# Design review: a nanobody against ACB domain-containing protein

Target, ACB domain-containing protein: MSQEFNKAAEDVKNLNTTPSDNDLLELYSLYKQATVGDCNTDKPGFLDFKGKAKWEAWNNRKGMSQSDAEAAYVAKAHALVAAVGLKA

Starting nanobody: QVQLVESGGGLVQPGGSLRLSCAASGFTFSDHWMNWVRQPPGKGLEWVSGISLDSSLKTYADSVEGRFTIIRDNDKKMVYLQMTSLKTEDTAVYYCARAKGGILDEDEDDIDVEGQGTQVTVSS

Predicted complex (target, then binder):
Amino acid sequence: MSQEFNKAAEDVKNLNTTPSDNDLLELYSLYKQATVGDCNTDKPGFLDFKGKAKWEAWNNRKGMSQSDAEAAYVAKAHALVAAVGLKA
Amino acid sequence: QVQLVESGGGLVQPGGSLRLSCAASGFTFSDHWMNWVRQPPGKGLEWVSGISLDSSLKTYADSVEGRFTIIRDNDKKMVYLQMTSLKTEDTAVYYCARAKGGILDEDEDDIDVEGQGTQVTVSS
Repeated sequence: MSQEFNKAAEDVKNLNTTPSDNDLLELYSLYKQATVGDCNTDKPGFLDFKGKAKWEAWNNRKGMSQSDAEAAYVAKAHALVAAVGLKA
Repeated sequence: QVQLVESGGGLVQPGGSLRLSCAASGFTFSDHWMNWVRQPPGKGLEWVSGISLDSSLKTYADSVEGRFTIIRDNDKKMVYLQMTSLKTEDTAVYYCARAKGGILDEDEDDIDVEGQGTQVTVSS
């Protein structure tokens, strides 16, 4: 993964304001698509509500190239940093 | 210390309604997805409903969908379960539970059942 991607991954954990659930799921799904590619695990059981939501977000990215997912992740992270800033 | 205190249970006839409450303290409530689980008599825990941080995602077990509504209030650190059209098979002890990890964590989505629960009994 690029240095830009690695920095973006660190920055999103250091934002001044916690992103919305949709922003967090978008970040998670793009991260998995960039680092792993298409979803390759089985859908979690029904008791695992958060895991199911994360799995569905990642699975919905099927077909997106790893390089496109990396670029989209970096762009999303930069937008969040621009909107709320990083913690000191 | 983490505390989850459930209340609002009781005895109700089939077709009736109840609203369960869960008061949270001892952790950053707004950072955790929240759930209701229940334990019917003589059975193990079964998941009932879950709600995301900002309430944009709500899900329900098939057996309760259309009848139960999960609600959270991050300012008051409360989660609720509005139950309508209650059936005898809804009889159980109801617990609220927090999800342990955040969305960006690759850790598990284990849930914590910490409280005493609140008894719901649906009987004619």

All structures and binding effects described here were computed rather than measured.

## CDR1, CDR2 and the tip of CDR3

The first mutant carried p.Trp33Met in the binder's CDR1 (numbering is sequential along each chain). Trp33 hydrogen-bonded to target Asp21 and lay against Phe49, Lys50 and Ala53. The model's output was greatly impaired binding. No reliable pose emerged, probably because methionine supplies neither the indole's broad face nor its hydrogen-bond donor.

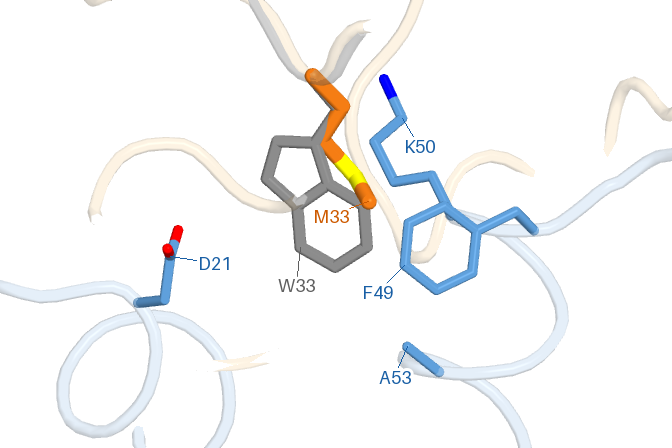
p.Trp33Met laid onto the earlier pose, with the old side chain gray, the new one orange, and target Asp21, Phe49, Lys50 and Ala53 blue. Here and below, any dashes link polar atoms that lie close in one sampled model; the text follows the consensus of the predictions, so the two can differ.

The next mutant paired p.Ser52His in CDR2 with p.Ile103Phe in CDR3. Ser52 hydrogen-bonded to target Asp21, while Ile103 nestled against target Leu24, Leu25, Tyr28 and Lys54. Predicted binding was sharply diminished, and the binder could not be placed with confidence. Either ring may have crowded its site.

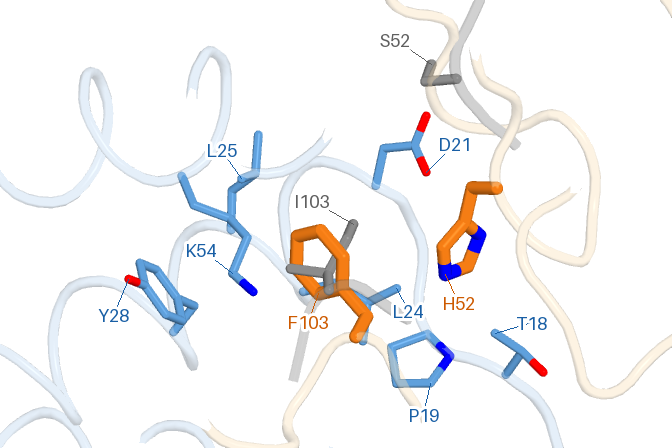
p.Ser52His and p.Ile103Phe with target Asp21, Leu24, Leu25, Tyr28 and Lys54.

In CDR2, p.Ile51Tyr replaced a residue that grazed target Phe49. The computed verdict was neutral, and the starting design remained the running best. Tyr51 made no steady target contact, but the pose shifted. Binder Ser52 and Leu53 lost hydrogen bonds to target Asp21, perhaps offset by new packing against target Ser20, Phe49 and Lys52.

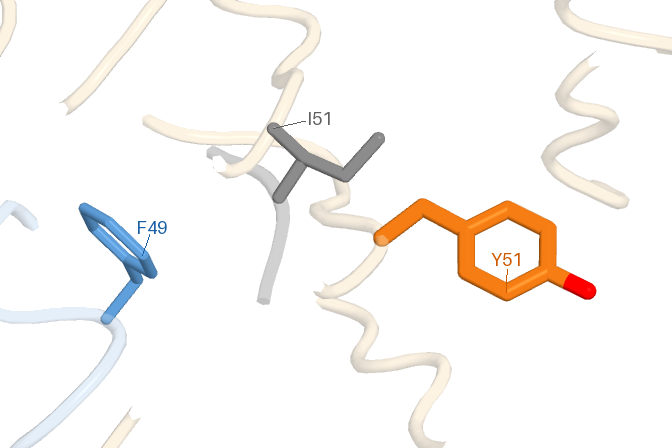
p.Ile51Tyr with target Phe49.

The changes p.Leu53Ile and p.Ile103Val came together. Leu53 met target Asp21 through packing and a backbone hydrogen bond, and Ile103 occupied the target's helical patch around Leu24. The predicted effect was an improvement, and this mutant became the running best. Ile53 kept only the hydrogen bond, whereas Val103 kept all of isoleucine's contacts, suggesting that the smaller side chain fitted more easily. Binder Trp33 lost its hydrogen bond to target Asp21. This mutant alone could not assign credit to either change.

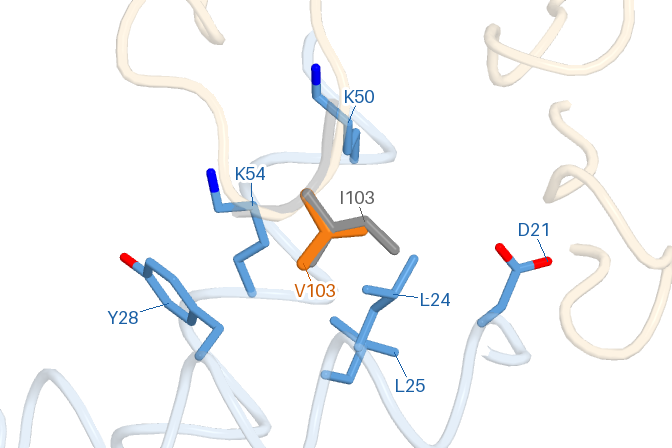
p.Ile103Val with target Leu24, Leu25, Tyr28 and Lys54.

## Around target Phe49 and Lys50

Another mutant combined p.Ser56Phe with p.Thr59Leu. Ser56 brushed target Asp21 and Asn22, and Thr59, just past CDR2, rested on target Phe49. Relative to the running best, the pair made a far poorer predicted binder, with no dependable pose. Added hydrophobic bulk at either position may have been responsible.

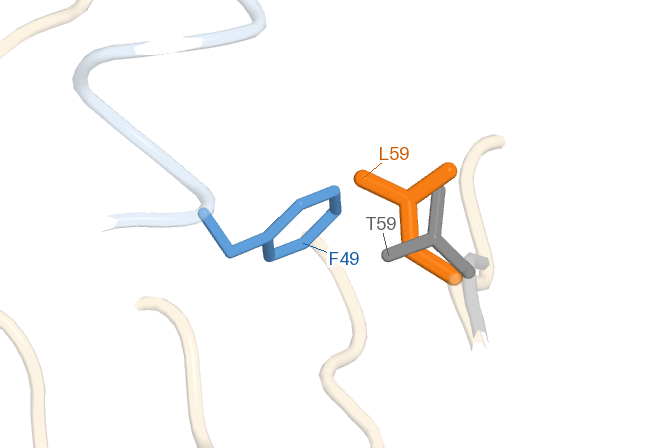
p.Thr59Leu laid onto the earlier pose, with target Phe49.

The single change p.Thr59Phe altered the same contact with target Phe49. The model returned severely impaired binding. Phe59 still touched that ring, but despite new hydrogen bonds elsewhere, binder Val103 left target Tyr28. A rigid aromatic here may have disturbed how the binder sat.

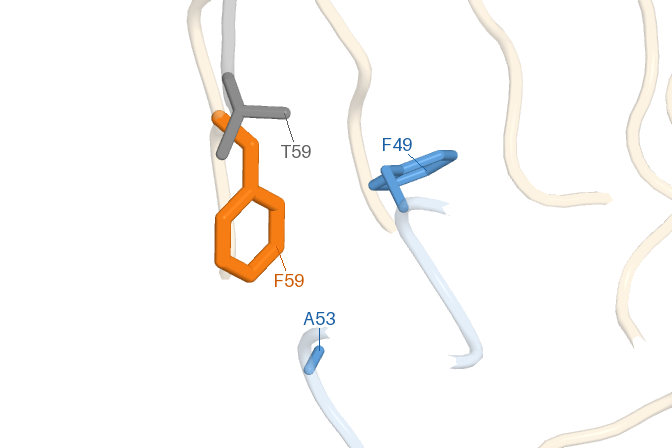
p.Thr59Phe with target Phe49 and Ala53.

In CDR3, p.Gly101Glu replaced a glycine whose backbone hydrogen-bonded to target Lys50. Modelled binding was greatly diminished, and no convincing complex formed. Although glutamate could in principle pair with lysine, the loop probably needed glycine's small size or flexibility.

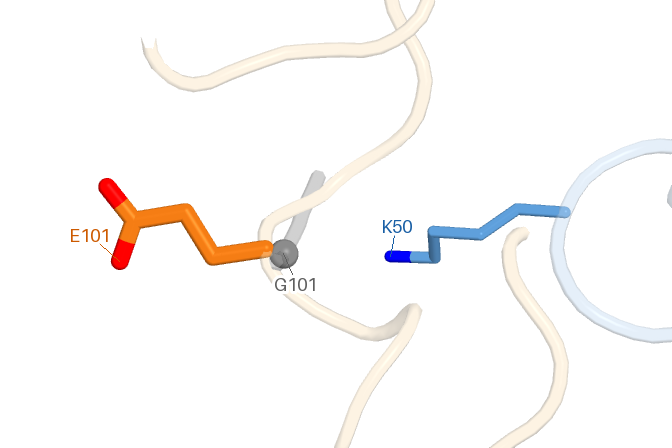
p.Gly101Glu laid onto the earlier pose, with target Lys50.

At the end of CDR2, p.Lys58Ile replaced a lysine with no stable target contact. The predicted verdict was favorable, and the change was carried forward. Ile58 only skimmed target Phe49, but binder Trp33, Leu57 and Val103 gained packing against target Asp21, Phe49 and Lys50, respectively. The benefit seemed indirect, perhaps from a β-branched residue steadying the strand.

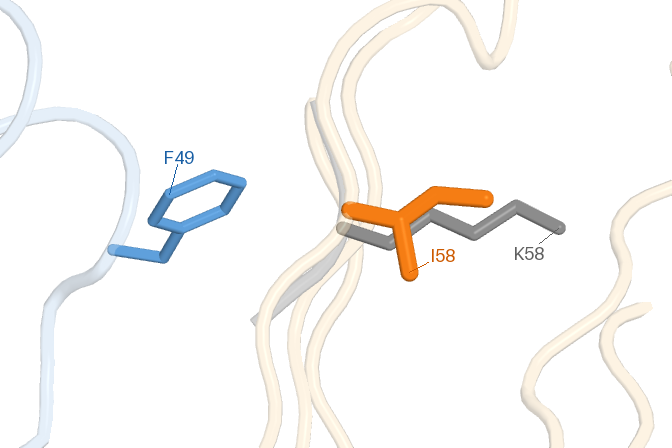
p.Lys58Ile with target Phe49.

## CDR3 along the target loop

The change p.Gly102Arg replaced a glycine in glancing contact with target Lys50 and Lys54. Judged against the running best, the computed effect was a large reduction. Arg102 engaged them no further, while binder Asp110 lost its backbone bond to target Asp48 and binder Ile111 came off target Leu47. A bulky cation near lysines may have displaced CDR3.

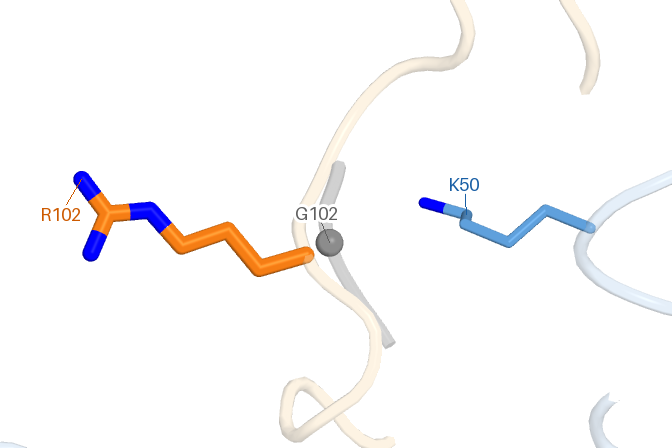
p.Gly102Arg with target Lys50.

Farther along, p.Ile111Leu reshaped a side chain lying against target Leu47 and Asp48. It made the nanobody a poorer predicted binder. Leu111 scarcely reached target Leu47, and the packing gained with binder Ile58 disappeared. Since the residues are isomers, the position of the branch probably mattered.

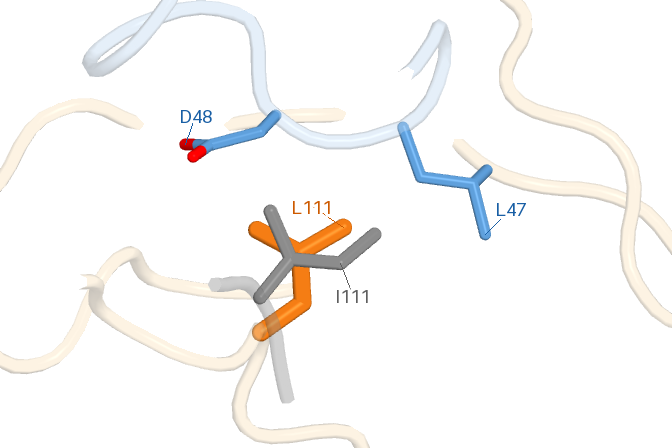
p.Ile111Leu with target Leu47 and Asp48.

Next door, p.Asp110Tyr replaced a residue whose backbone hydrogen-bonded to target Asp48. The model indicated impaired binding. Tyr110 lost that bond, and binder Ile111 also lost its packing there, although binder Glu106 gained a salt bridge to target Lys32. The ring may have kept the loops from approaching closely.

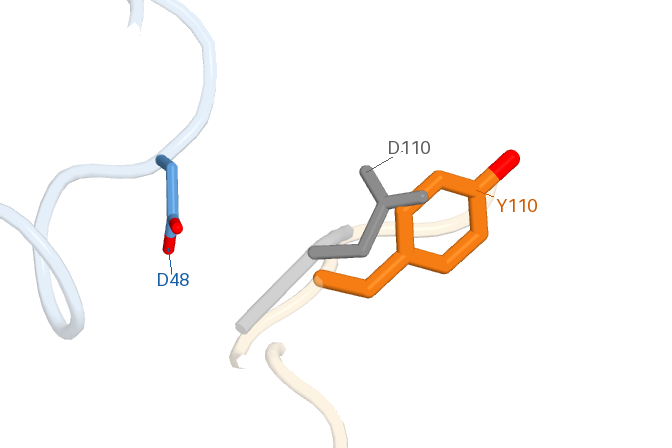
p.Asp110Tyr with target Asp48.

One mutant joined p.Asp31Gln in CDR1 to p.Ala99Glu in CDR3. Asp31 had no lasting target contact, and Ala99 sat against target Lys50. Predicted binding was diminished. Gln31 remained uninvolved, while Glu99 hydrogen-bonded to the backbone of target Lys50 but came close to target Asp48. Repulsion may have outweighed the new bond, though neither change was tested alone.

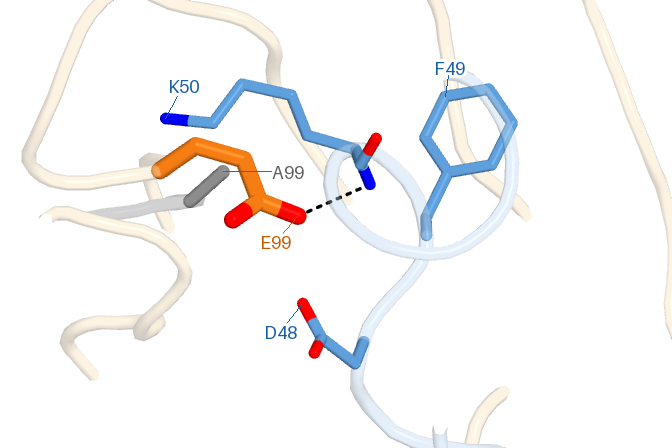
p.Ala99Glu with target Asp48, Phe49 and Lys50.

With p.Asp110Gly, the residue that bonded through its backbone to target Asp48 had its side chain removed. The modelled verdict was favorable, giving a new running best. Gly110 kept the bond, binder Val37 reached target Leu47, and binder Glu106 formed a salt bridge with target Lys32. Glycine plausibly removed negative charge near target Asp48 without introducing tyrosine's bulk.

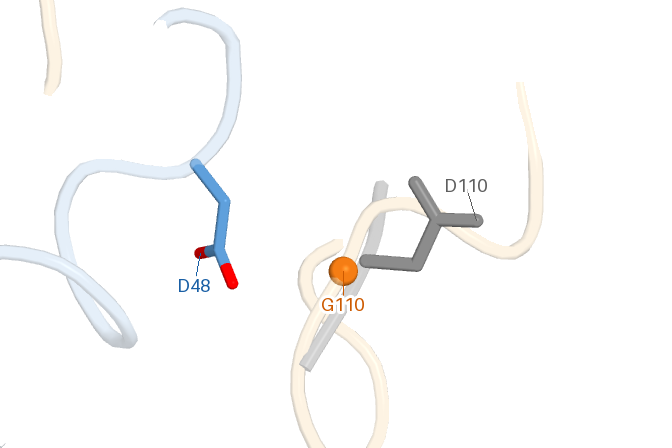
p.Asp110Gly with target Asp48.

## The target helices and the neighboring loop

The changes p.Gly50Asp and p.Leu104Ile were made together. Binder Gly50 lightly touched target Phe49, and binder Leu104 lay among target Lys13, Leu24 and Tyr28. The predicted effect was a steep reduction, with no trustworthy pose. Either a charge beside the aromatic ring or altered branching against the helices could explain it.

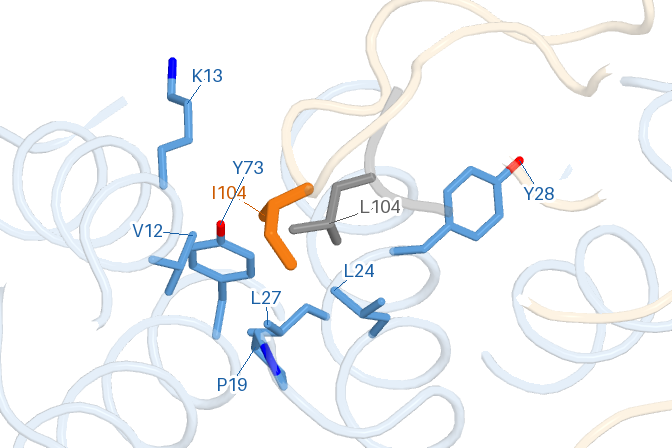
p.Leu104Ile with target Val12, Lys13, Leu24, Leu27 and Tyr28.

Another pairing was p.Leu57Lys with p.Ile111Phe. Leu57 leaned on target Phe49, and Ile111 on target Leu47 and Asp48. Relative to the running best, this made a much poorer binder in the model. Lys57 hydrogen-bonded to target Asn22 instead, and Phe111 only grazed target Leu47. The hydrophobic grip on the target loop apparently loosened at both sites.

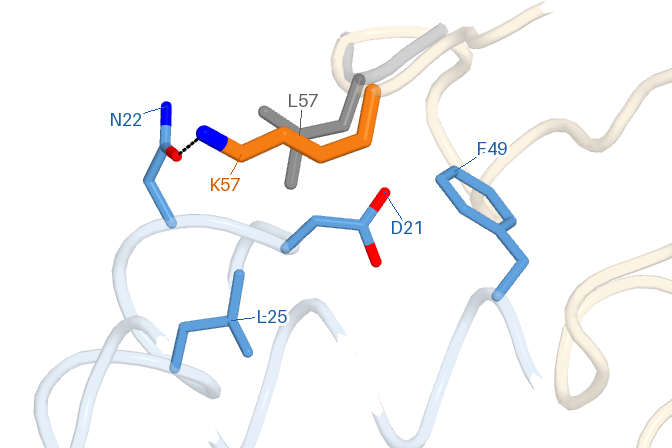
p.Leu57Lys with target Asp21, Asn22, Leu25 and Phe49.

In CDR3, p.Lys100Glu accompanied p.Gly101Tyr. The Lys100 backbone hydrogen-bonded to target Lys50, which Gly101 now only brushed. The model's output was heavily impaired binding. Tyr101 took over the backbone bond, Glu100 had no steady contact, and binder Trp33 and Asn35 lost interactions. The loop may have rearranged, consistent with the earlier sensitivity at Gly101, although the charge reversal could also have contributed.

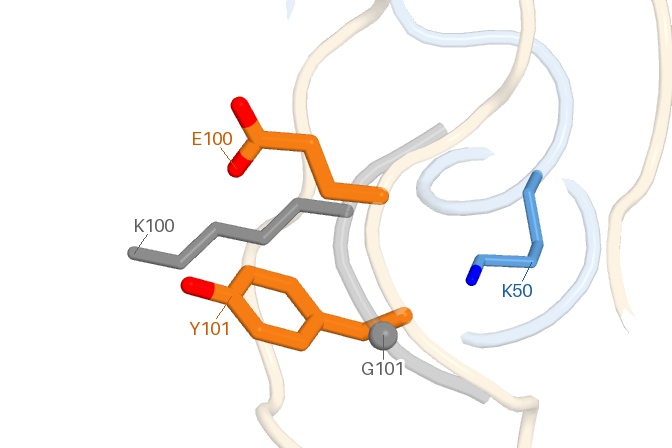
p.Lys100Glu and p.Gly101Tyr with target Lys50.

The next mutant carried p.Gly102Tyr and p.Asp105Thr. Gly102 skirted target Lys50 and Lys54, and the Asp105 backbone hydrogen-bonded to the latter. Computed binding was strongly diminished. Thr105 kept that bond and Tyr102 reached target Leu24, but binder Trp33 and Asn35 again lost contacts. As with arginine, bulk at position 102 was a plausible cause, though it was not isolated here.

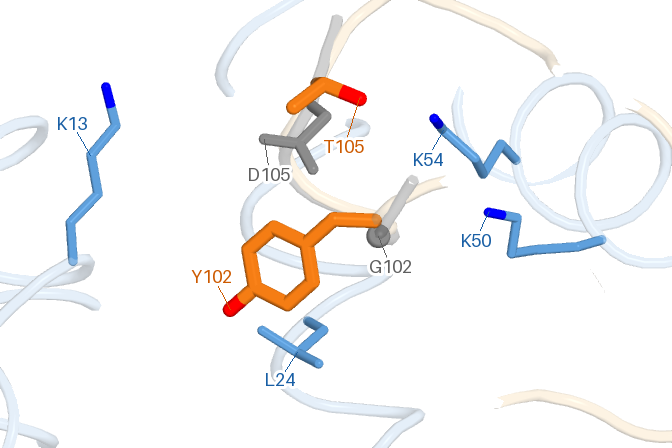
p.Gly102Tyr and p.Asp105Thr with target Lys13, Leu24, Lys50 and Lys54.

The change p.Val103Ile restored the starting residue where valine touched target Leu24, Leu25, Tyr28 and Lys50. The predicted verdict was unfavorable. Ile103 traded target Lys50 for Asp21, and binder Trp33 lost contact with target Leu25. This isolated a preference for valine in this background, probably because the site had little room for an extra carbon.

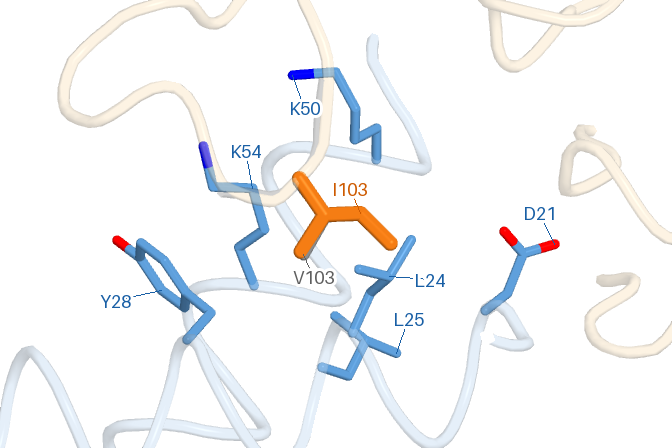
p.Val103Ile with target Asp21, Leu24, Leu25, Tyr28 and Lys50.

With p.Thr59Arg, the threonine resting on target Phe49 became long and charged. The mutant was predicted to be a roughly equivalent binder, and the running best stood. Arg59 kept the contact, while binder Leu57 gained some packing and binder Val37 and Ile111 lost some. Arginine's flexible stem may have adapted where phenylalanine's ring could not.

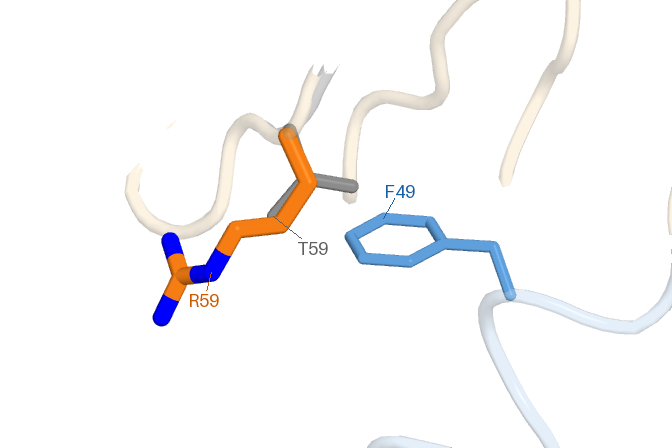
p.Thr59Arg with target Phe49.

## The whole interface

The best design carried p.Leu53Ile, p.Lys58Ile, p.Ile103Val and p.Asp110Gly. It had a confidently modelled interface and was predicted to bind far better than the start.

Its sequence: QVQLVESGGGLVQPGGSLRLSCAASGFTFSDHWMNWVRQPPGKGLEWVSGISIDSSLITYADSVEGRFTIIRDNDKKMVYLQMTSLKTEDTAVYYCARAKGGVLDEDEDGIDVEGQGTQVTVSS

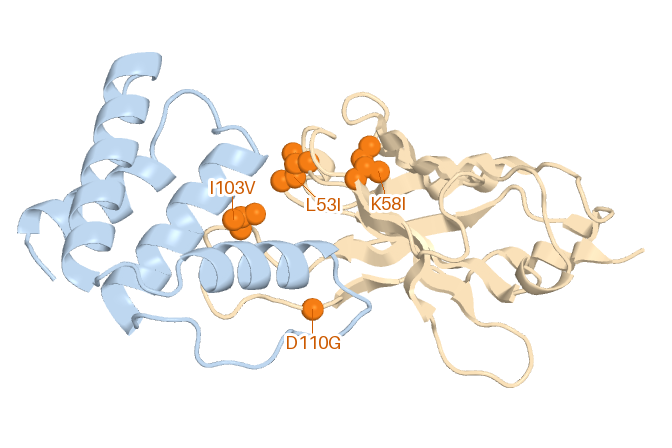
The final complex, with the target pale blue, the binder pale orange and side chains that differ from the start as orange spheres.

The predictions favored close-fitting hydrophobic side chains on two target surfaces. On the helical patch around Leu24 and Tyr28, these were binder Val103 and Leu104. On the loop bearing Leu47 and Phe49, they included binder Trp47, Leu57 and a β-branched Ile111, with Ile58 apparently helping indirectly. The broad ring of binder Trp33 spanned both surfaces.

Polar contacts framed this packing. Binder residues 52 to 54 hydrogen-bonded to target Asp21, while the acidic Glu106 paired with target Lys32, and binder Asp109 with target Lys50 and Lys54.

In the binder's CDR3, the predictions favored glycine at positions 101, 102 and 110, where the chain ran close to the target. They disfavored large side chains there, methionine at 33, phenylalanine at 59, anything larger than valine at 103 and, more tentatively, added negative charge beside target Asp48.